Substitutions in a minibinder against a bacterial DUF2249 domain-containing protein

A tyrosine on one of the target's helices is the landmark of this site, with a glutamine next to it and several prolines, histidines and alanines filling out the surface. The target is a bacterial DUF2249 domain-containing protein, and the binder is a helical minibinder of 70 residues. All structures and effects here come from a prediction model, not from measurement, and real binding may differ.

Target sequence: MKTRTPSTQGHSCCGGSTETVPAGDSNTSGFLKQGILDVRALPPARRHSLIFETFKGLNQGESYVLVNDHDPKPLYYQFSAEYAGLFTWAYEEQGPEVWRVRIGKAKSEKTAQS

Starting binder: SLEKLRRYIKDYEKYIEYEGDAVTIISLFRSLVKLARKYKGRRRLLREFYERIKDRIPEEAREVLKRLAQ

In silico complex, binder last:
């Protein structure tokens, strides 16, 4: 990472930045912003793949918020079938018009990797 | 028990009411079949589910779901 701003910017000198890496340049380009994946403007055919591709691109301990126009409960079942014990799922808003779900890649304990 | 599978099917059926996309419906049904593999009697429940929804899903999804429910 370049800290090449000796000019008038004092961004890195403050030391108060604690943000983790936002997922800005994934296969979802333009749709995942600051950890938010809003699929309401996408055709349904694109939503499903985008949601799972975004999950696959997460590092352990990272998450994003899915914003949908209806309850995505069957996706929870799909995550449970494919990624049991490897994902997290938490509703942050439960409709009726806007549904927000935080989907995360579970922190697998960094015990002895086998 | 078959009761847990019936519950999964109900949740899938509710979601399909909001989806008109064949690719998504096929993917969801495939995941349901995977979840159902450990239940004896699953084939009848899956077939009944397909018969219940077949007229509400896109035509291109019907043959795929019919095969998956067998």
């Amino acid at each position: 990472m370049k800290t090449r701003t000796p000019s008038t910017q004092g961004h890195s000198c403050c030391g108060g930045s604690t943000e983790t890496v936002p997922a800005g340049d994934s296969n979802t380009s333009g749709f995942l912003k600051q950890g938010i994946l809003d699929v309401r403007a996408l055709p349904p055919a694109r939503r499903h793949s985008l949601i799972f591709e975004t999950f696959k691109g997460l590092n352990q301990g990272e998450s994003y918020v899915l914003v949908n126009d209806h309850d995505p409960k069957p996706l929870y079942y799909q995550f449970s079938a494919e990624y049991a014990g490897l994902f997290t799922w938490a509703y942050e808003e439960q409709g009726p018009e806007v549904w927000r779900v935080r989907i995360g890649k579970a922190k697998s304990e960094k015990t002895a990797q086998s | 028990s078959l009761e847990k599978l019936r519950r999964y099917i109900k949740d899938y059926e509710k979601y399909i009411e909001y989806e008109g996309d064949a690719v998504t419906i096929i993917s969801l049904f495939r995941s349901l079949v995977k979840l159902a593999r450990k239940y004896k009697g699953r084939r009848r429940l899956l077939r009944e589910f397909y018969e219940r929804i077949k007229d509400r899903i896109p035509e291109e999804a019907r043959e795929v779901l019919k095969r998956l429910a067998q």

At the start, binder residues Y8, D11, Y12 and L35 surround that tyrosine, target Y77. Binder Y15 and Y18 meet the target loop carrying H70, binder S27, L28 and S31 face target Q78, and binder D21 reaches target A45. Each candidate is made from the template, meaning the best design so far.

1. L45M changes a leucine in binder helix 3 that has no lasting contact with the target. The variant is predicted to bind about as well, and the starting design remains the template. The methionine makes no steady contact either, so this looks like a tolerated exchange of hydrophobic side chains away from the interface.

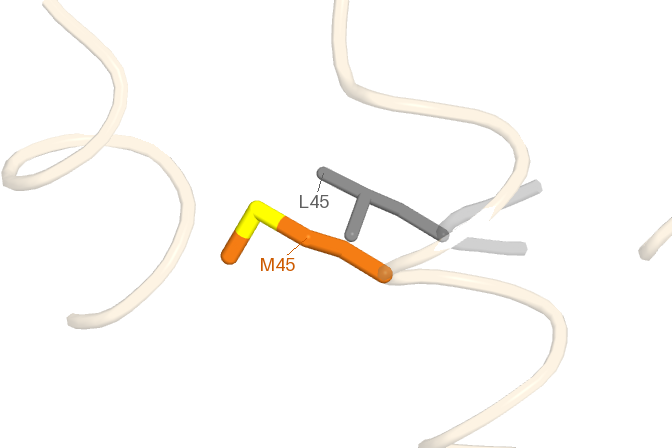
Binder L45M, with the old side chain gray and the new one orange; target residues, blue in close-ups, are too distant to appear here. In every panel, a dashed line is a polar contact in that particular model; the text goes by what most predictions agree on, which may be fewer bonds.

2. D11V and Y15F both fall in helix 1, where D11 lies against target Y77 and hydrogen bonds to it, and Y15 rests on target H70, P72 and P74. Predicted binding moves downward, and the pair is dropped. The model cannot place this binder reliably. Valine cannot make the aspartate's hydrogen bond and phenylalanine lacks the tyrosine hydroxyl, so either loss could be responsible.

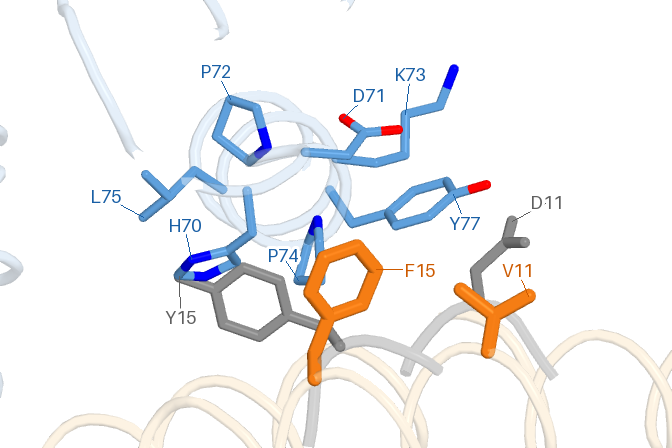
Binder D11V and Y15F, with target H70 through L75 and Y77.

3. T24I replaces a helix 2 threonine that only grazes target H48. Under this substitution, the interface is expected to become neither stronger nor weaker, so the template stays. The binder's placement is uncertain, which leaves it unclear whether the larger, nonpolar isoleucine finds anything to rest against.

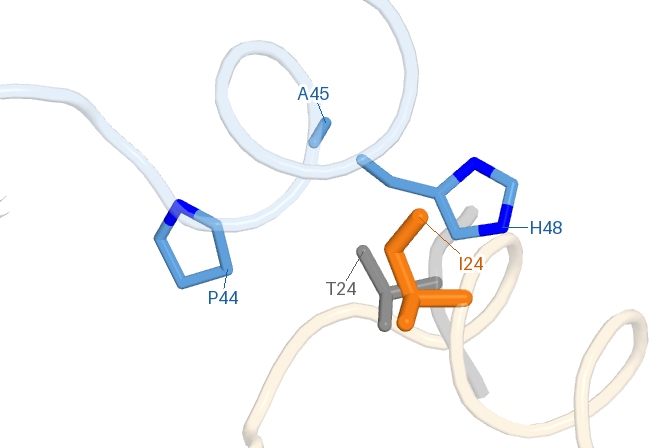
Binder T24I beside target P44, A45 and H48.

4. S31A removes the hydroxyl from a helix 2 serine that sits against target Q78. In the model it appears to improve binding greatly, and this candidate becomes the template. A31 keeps the Q78 contact. Elsewhere, binder E19 gains a salt bridge to target R47 and a contact with H70, while binder K34 hydrogen bonds to the backbone of target A81. Alanine favors a helix and has no hydroxyl to strip of water, which may help the binder settle more closely in this background.

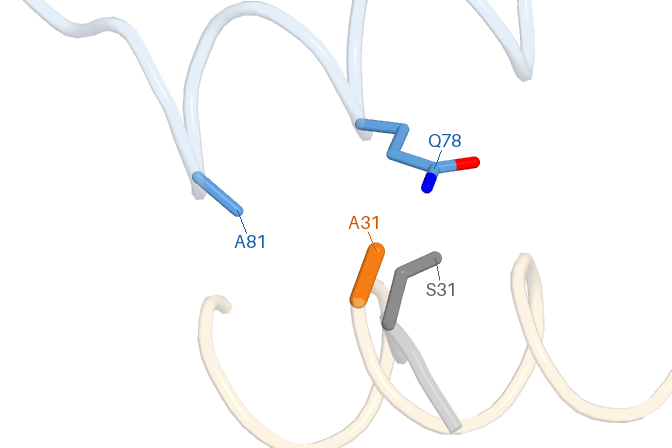
Binder S31A with target Q78 and A81.

5. D21Y puts an aromatic ring in the binder loop between helices 1 and 2, where the aspartate touches target A45. Following this substitution, the complex is predicted to be far less stable, and D21 is retained. No dependable binding arrangement emerges. Tyrosine may be too bulky for a turn that passes so near the target.

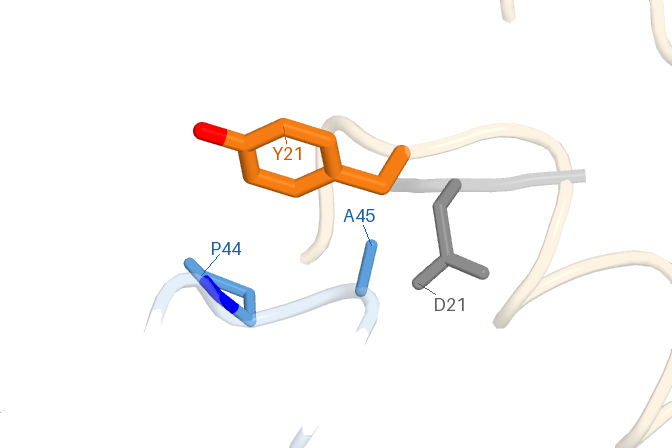
Binder D21Y near target P44 and A45.

6. Y15T shortens the helix 1 residue that now spans target H70, D71, P72, P74 and L75. With threonine there, the modelled binder holds the target less firmly, so the template is unchanged. T15 reaches only P74. Binder Y12 also loses target P74 and Y77, and the E19 salt bridge disappears, although binder L28 picks up target L75. A broad ring suits the faces of prolines and histidines, and a short branched side chain probably cannot cover them.

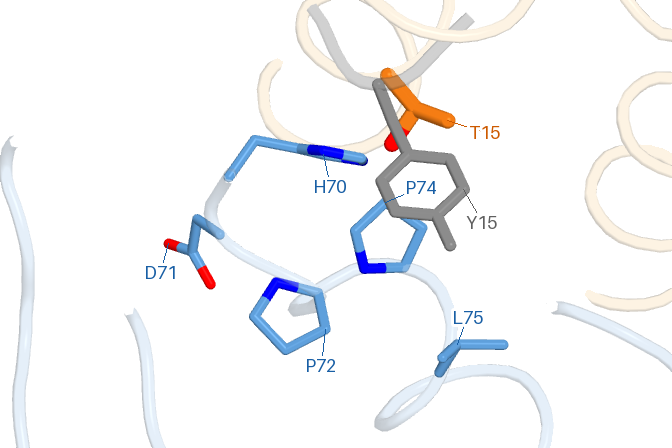
Binder Y15T with target H70, D71, P72, P74 and L75.

7. T24S takes a methyl group from binder T24, which in this template leans on target H48. The variant is predicted to bind far worse and is discarded. The model gives it no trustworthy position on the target. Lost packing against the histidine is a possible cause, but there are no reliable contacts to confirm it.

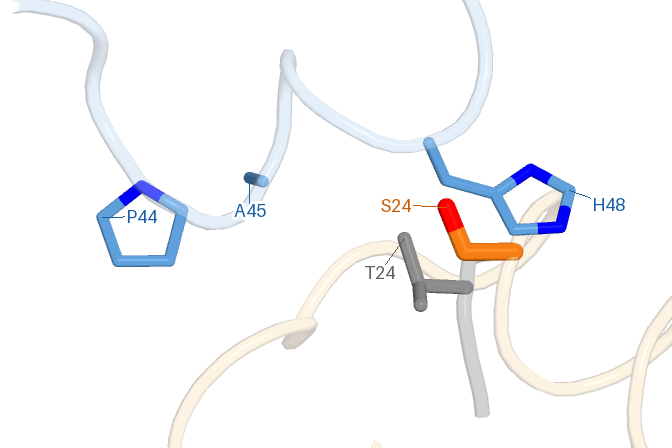
Binder T24S beside target P44, A45 and H48.

8. E19Y and D21M remove two negative charges from the binder loop. E19 touches target P44 and H70, hydrogen bonds to H70 and pairs with R47, while D21 touches target A45. The direction for computed binding is sharply downward, and neither substitution is kept. Y19 lies against target P74 instead, M21 still meets A45, and binder Y15 loses target P72 and L75. Losing the glutamate's polar contacts and disturbing Y15 could explain the drop, though the methionine may contribute.

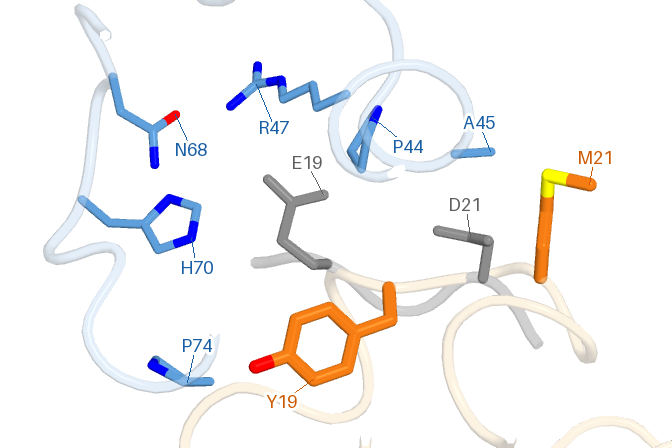
Binder E19Y and D21M among target P44, A45, R47, N68, H70 and P74.

9. I16L alters a helix 1 residue with no persistent target contact. The interface is expected to become stronger under this substitution, which joins S31A in the template. L16 also stays off the target. Binder L28 gains target L75, while binder Y15 loses it and binder Y12 eases away from target P74 and Y77. These contacts do not explain the gain; leucine may simply suit the helix or the binder's core better.

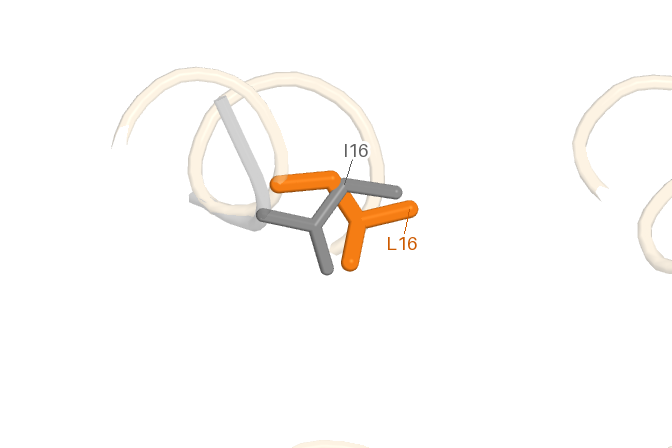
Binder I16L, with no target residue near enough to draw.

10. D55N neutralizes an aspartate in helix 3, away from the target. It appears to have no effect on predicted binding and is not carried forward. The asparagine likewise finds no regular partner on the target, suggesting that this remote charge matters little.

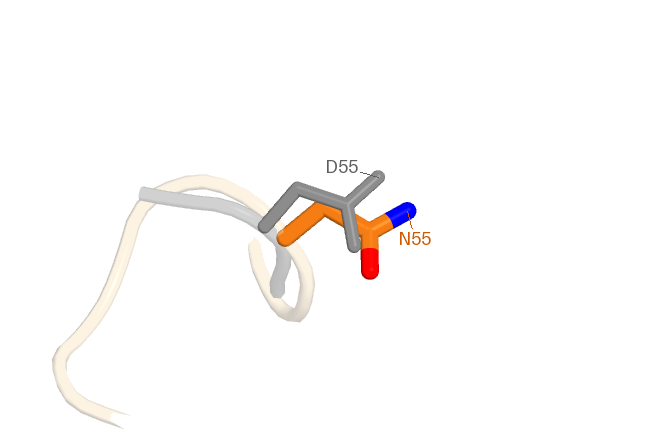
Binder D55N, with no target residue within drawing range.

11. R7Q and Y8M change neighbors in helix 1, where R7 brushes target Y77 and Y8 presses against it. Following the pair, the computed complex is more stable, and both enter the template. Q7 still only brushes Y77, M8 takes over the contact with the ring, and binder L28 loses target L75. Flexible methionine may fit the ring more comfortably, or removing a positive charge near target K73 may help. The two effects cannot be separated here.

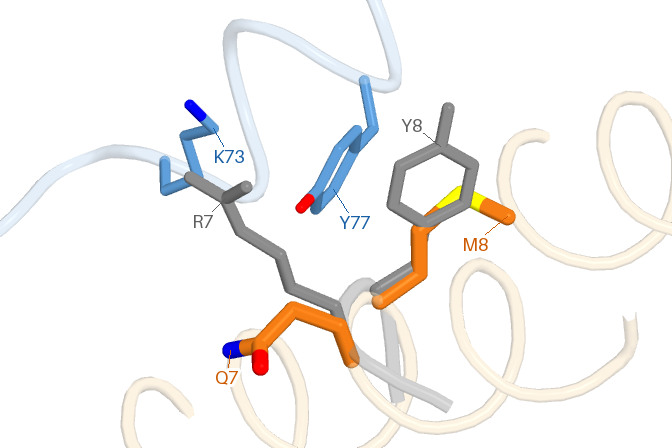
Binder R7Q and Y8M with target K73 and Y77.

12. T24S comes up again, on a template that has since acquired I16L, R7Q and Y8M, with T24 still against target H48. With serine, the binder is predicted to hold the target about as firmly, and threonine stays. S24 maintains the H48 contact, so the methyl group seems dispensable here. The contrast with candidate 7 suggests that the cost of a substitution depends on the rest of the binder.

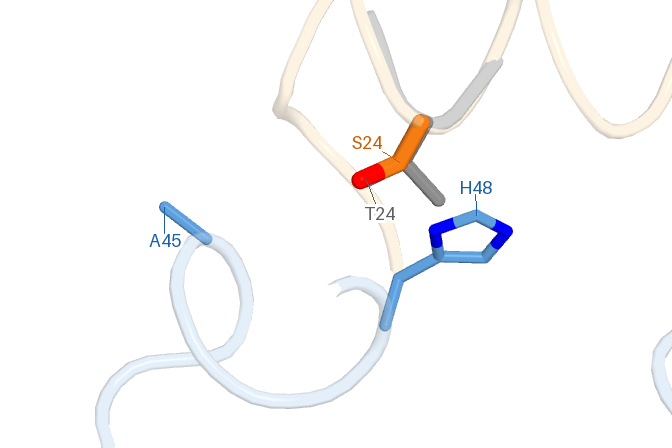
Binder T24S with target A45 and H48.

13. T24K places a long, positively charged side chain at the same contact with target H48. This variant binds far worse in the prediction and is set aside. The model cannot settle on how it docks. Lysine may crowd the histidine or bring charge into a partly buried spot; isoleucine, also larger than threonine but uncharged, showed no such penalty on the starting design.

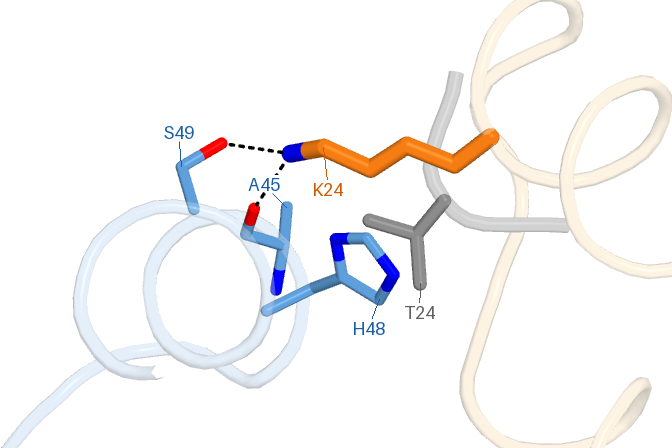
Binder T24K near target A45, H48 and S49.

14. L5F enlarges a helix 1 residue with no regular target contact, and A31G removes the methyl group that meets target Q78. Predicted binding heads downward, so the template stands. F5 remains off the interface, while G31 loses Q78 and only skims target A81. Glycine probably costs both packing and helix stability, although phenylalanine could also disturb the binder's fold.

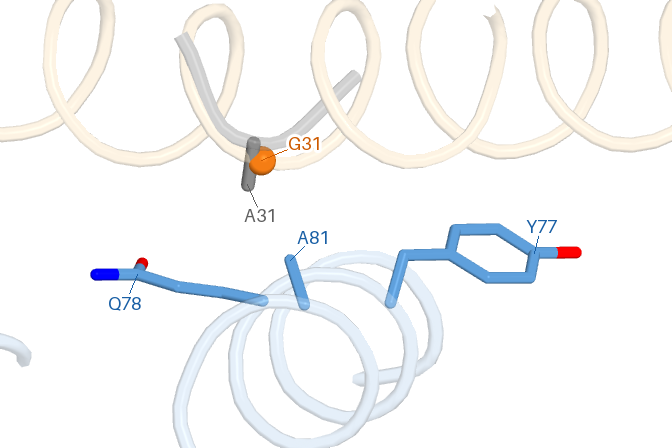
Binder A31G with target Y77, Q78 and A81.

15. M8V and Y12V put two valines in helix 1, where M8 contacts target Y77 and Y12 is only just within reach of target P74. Under the pair, the modelled interface becomes neither stronger nor weaker, and they are not adopted. V8 keeps Y77 and V12 settles against P74. Binder Y15 trades target P72 for L75, binder E19 gains target P44 and R47, and binder D11 loses target K73. The gains and losses may roughly cancel, and neither position seems to need an aromatic ring.

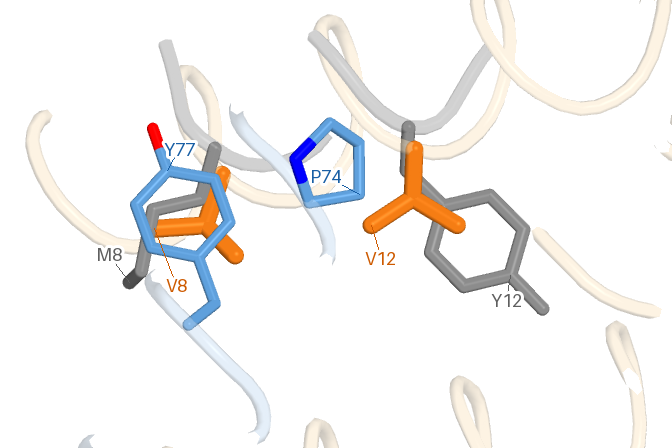
Binder M8V and Y12V with target P74 and Y77.

16. D21G removes the loop side chain touching target A45, and A31S restores the original serine opposite target Q78. Together they appear to leave computed binding about where it was, and the template is kept. G21 has no steady contact, while S31 still meets Q78. Given candidate 4, that is surprising. Alanine's advantage may be smaller in this background, or a more flexible loop may offset its loss.

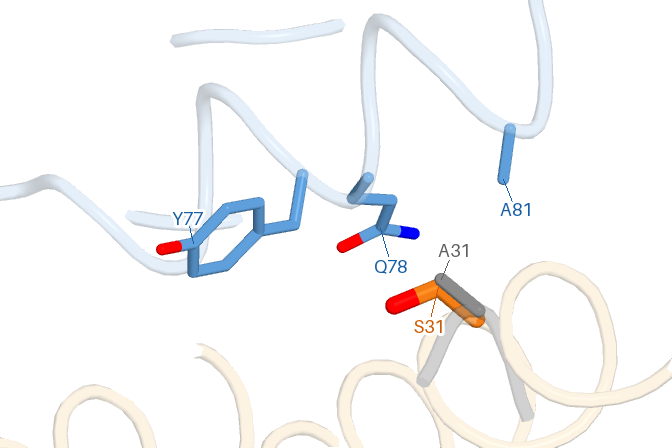
Binder A31S with target Y77, Q78 and A81.

17. M8V returns alongside E19V. M8 lies against target Y77, and E19 by now only grazes target P44 and A45. Following these substitutions, the complex is predicted to be about equally stable, and neither is retained. V8 holds the Y77 contact, V19 lightly touches P44, and binder L35 loses target A81. The glutamate has no salt bridge to lose in this template, which may be why it can be replaced.

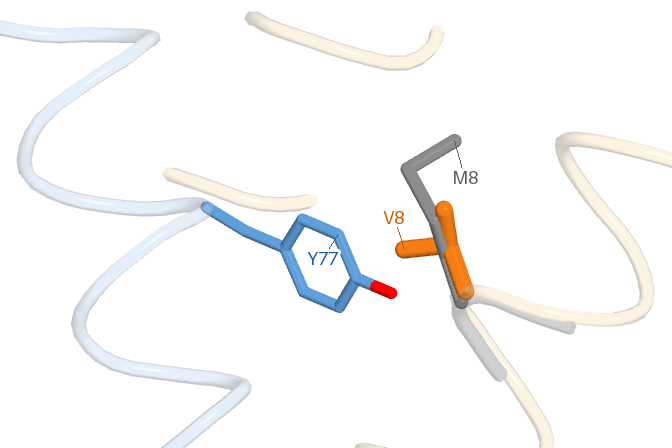
Binder M8V beside target Y77.

The best design overall is candidate 11, which carries R7Q, Y8M, I16L and S31A. It is predicted to bind far better than the start, and its interface is modelled with confidence.

Final binder: SLEKLRQMIKDYEKYLEYEGDAVTIISLFRALVKLARKYKGRRRLLREFYERIKDRIPEEAREVLKRLAQ

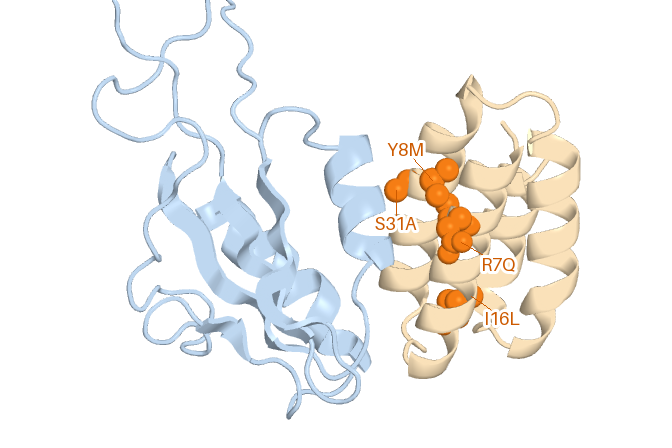
The final complex, with the target pale blue, the binder pale orange and the side chains that differ from the start as orange spheres.

The predictions favor a binder that lays two helices across the target from H70 to A81. On helix 1, they prefer a broad aromatic residue at position 15 to cover target H70, P72 and P74, with binder Y18 also meeting H70. Target Y77 is flanked by the binder's hydrogen-bonding D11, its L35 and a hydrophobic residue at position 8, where methionine and valine both make the contact. Away from the interface, leucine is favored over isoleucine at binder position 16.

On helix 2, the favored design has a small, uncharged residue at position 24 against target H48, with threonine more dependable than serine. Position 31, against target Q78, is also small, with alanine the best supported choice. Binder L28 spans target H48, P74 and Q78, and binder K34 reaches the backbone of target A81, though neither was varied, nor were Y18 and L35.

The predictions argue against lysine at binder position 24, tyrosine at 21 and threonine at 15. They also disfavor D11V with Y15F, E19Y with D21M, and L5F with A31G, although those warnings apply only to the pairs as tested.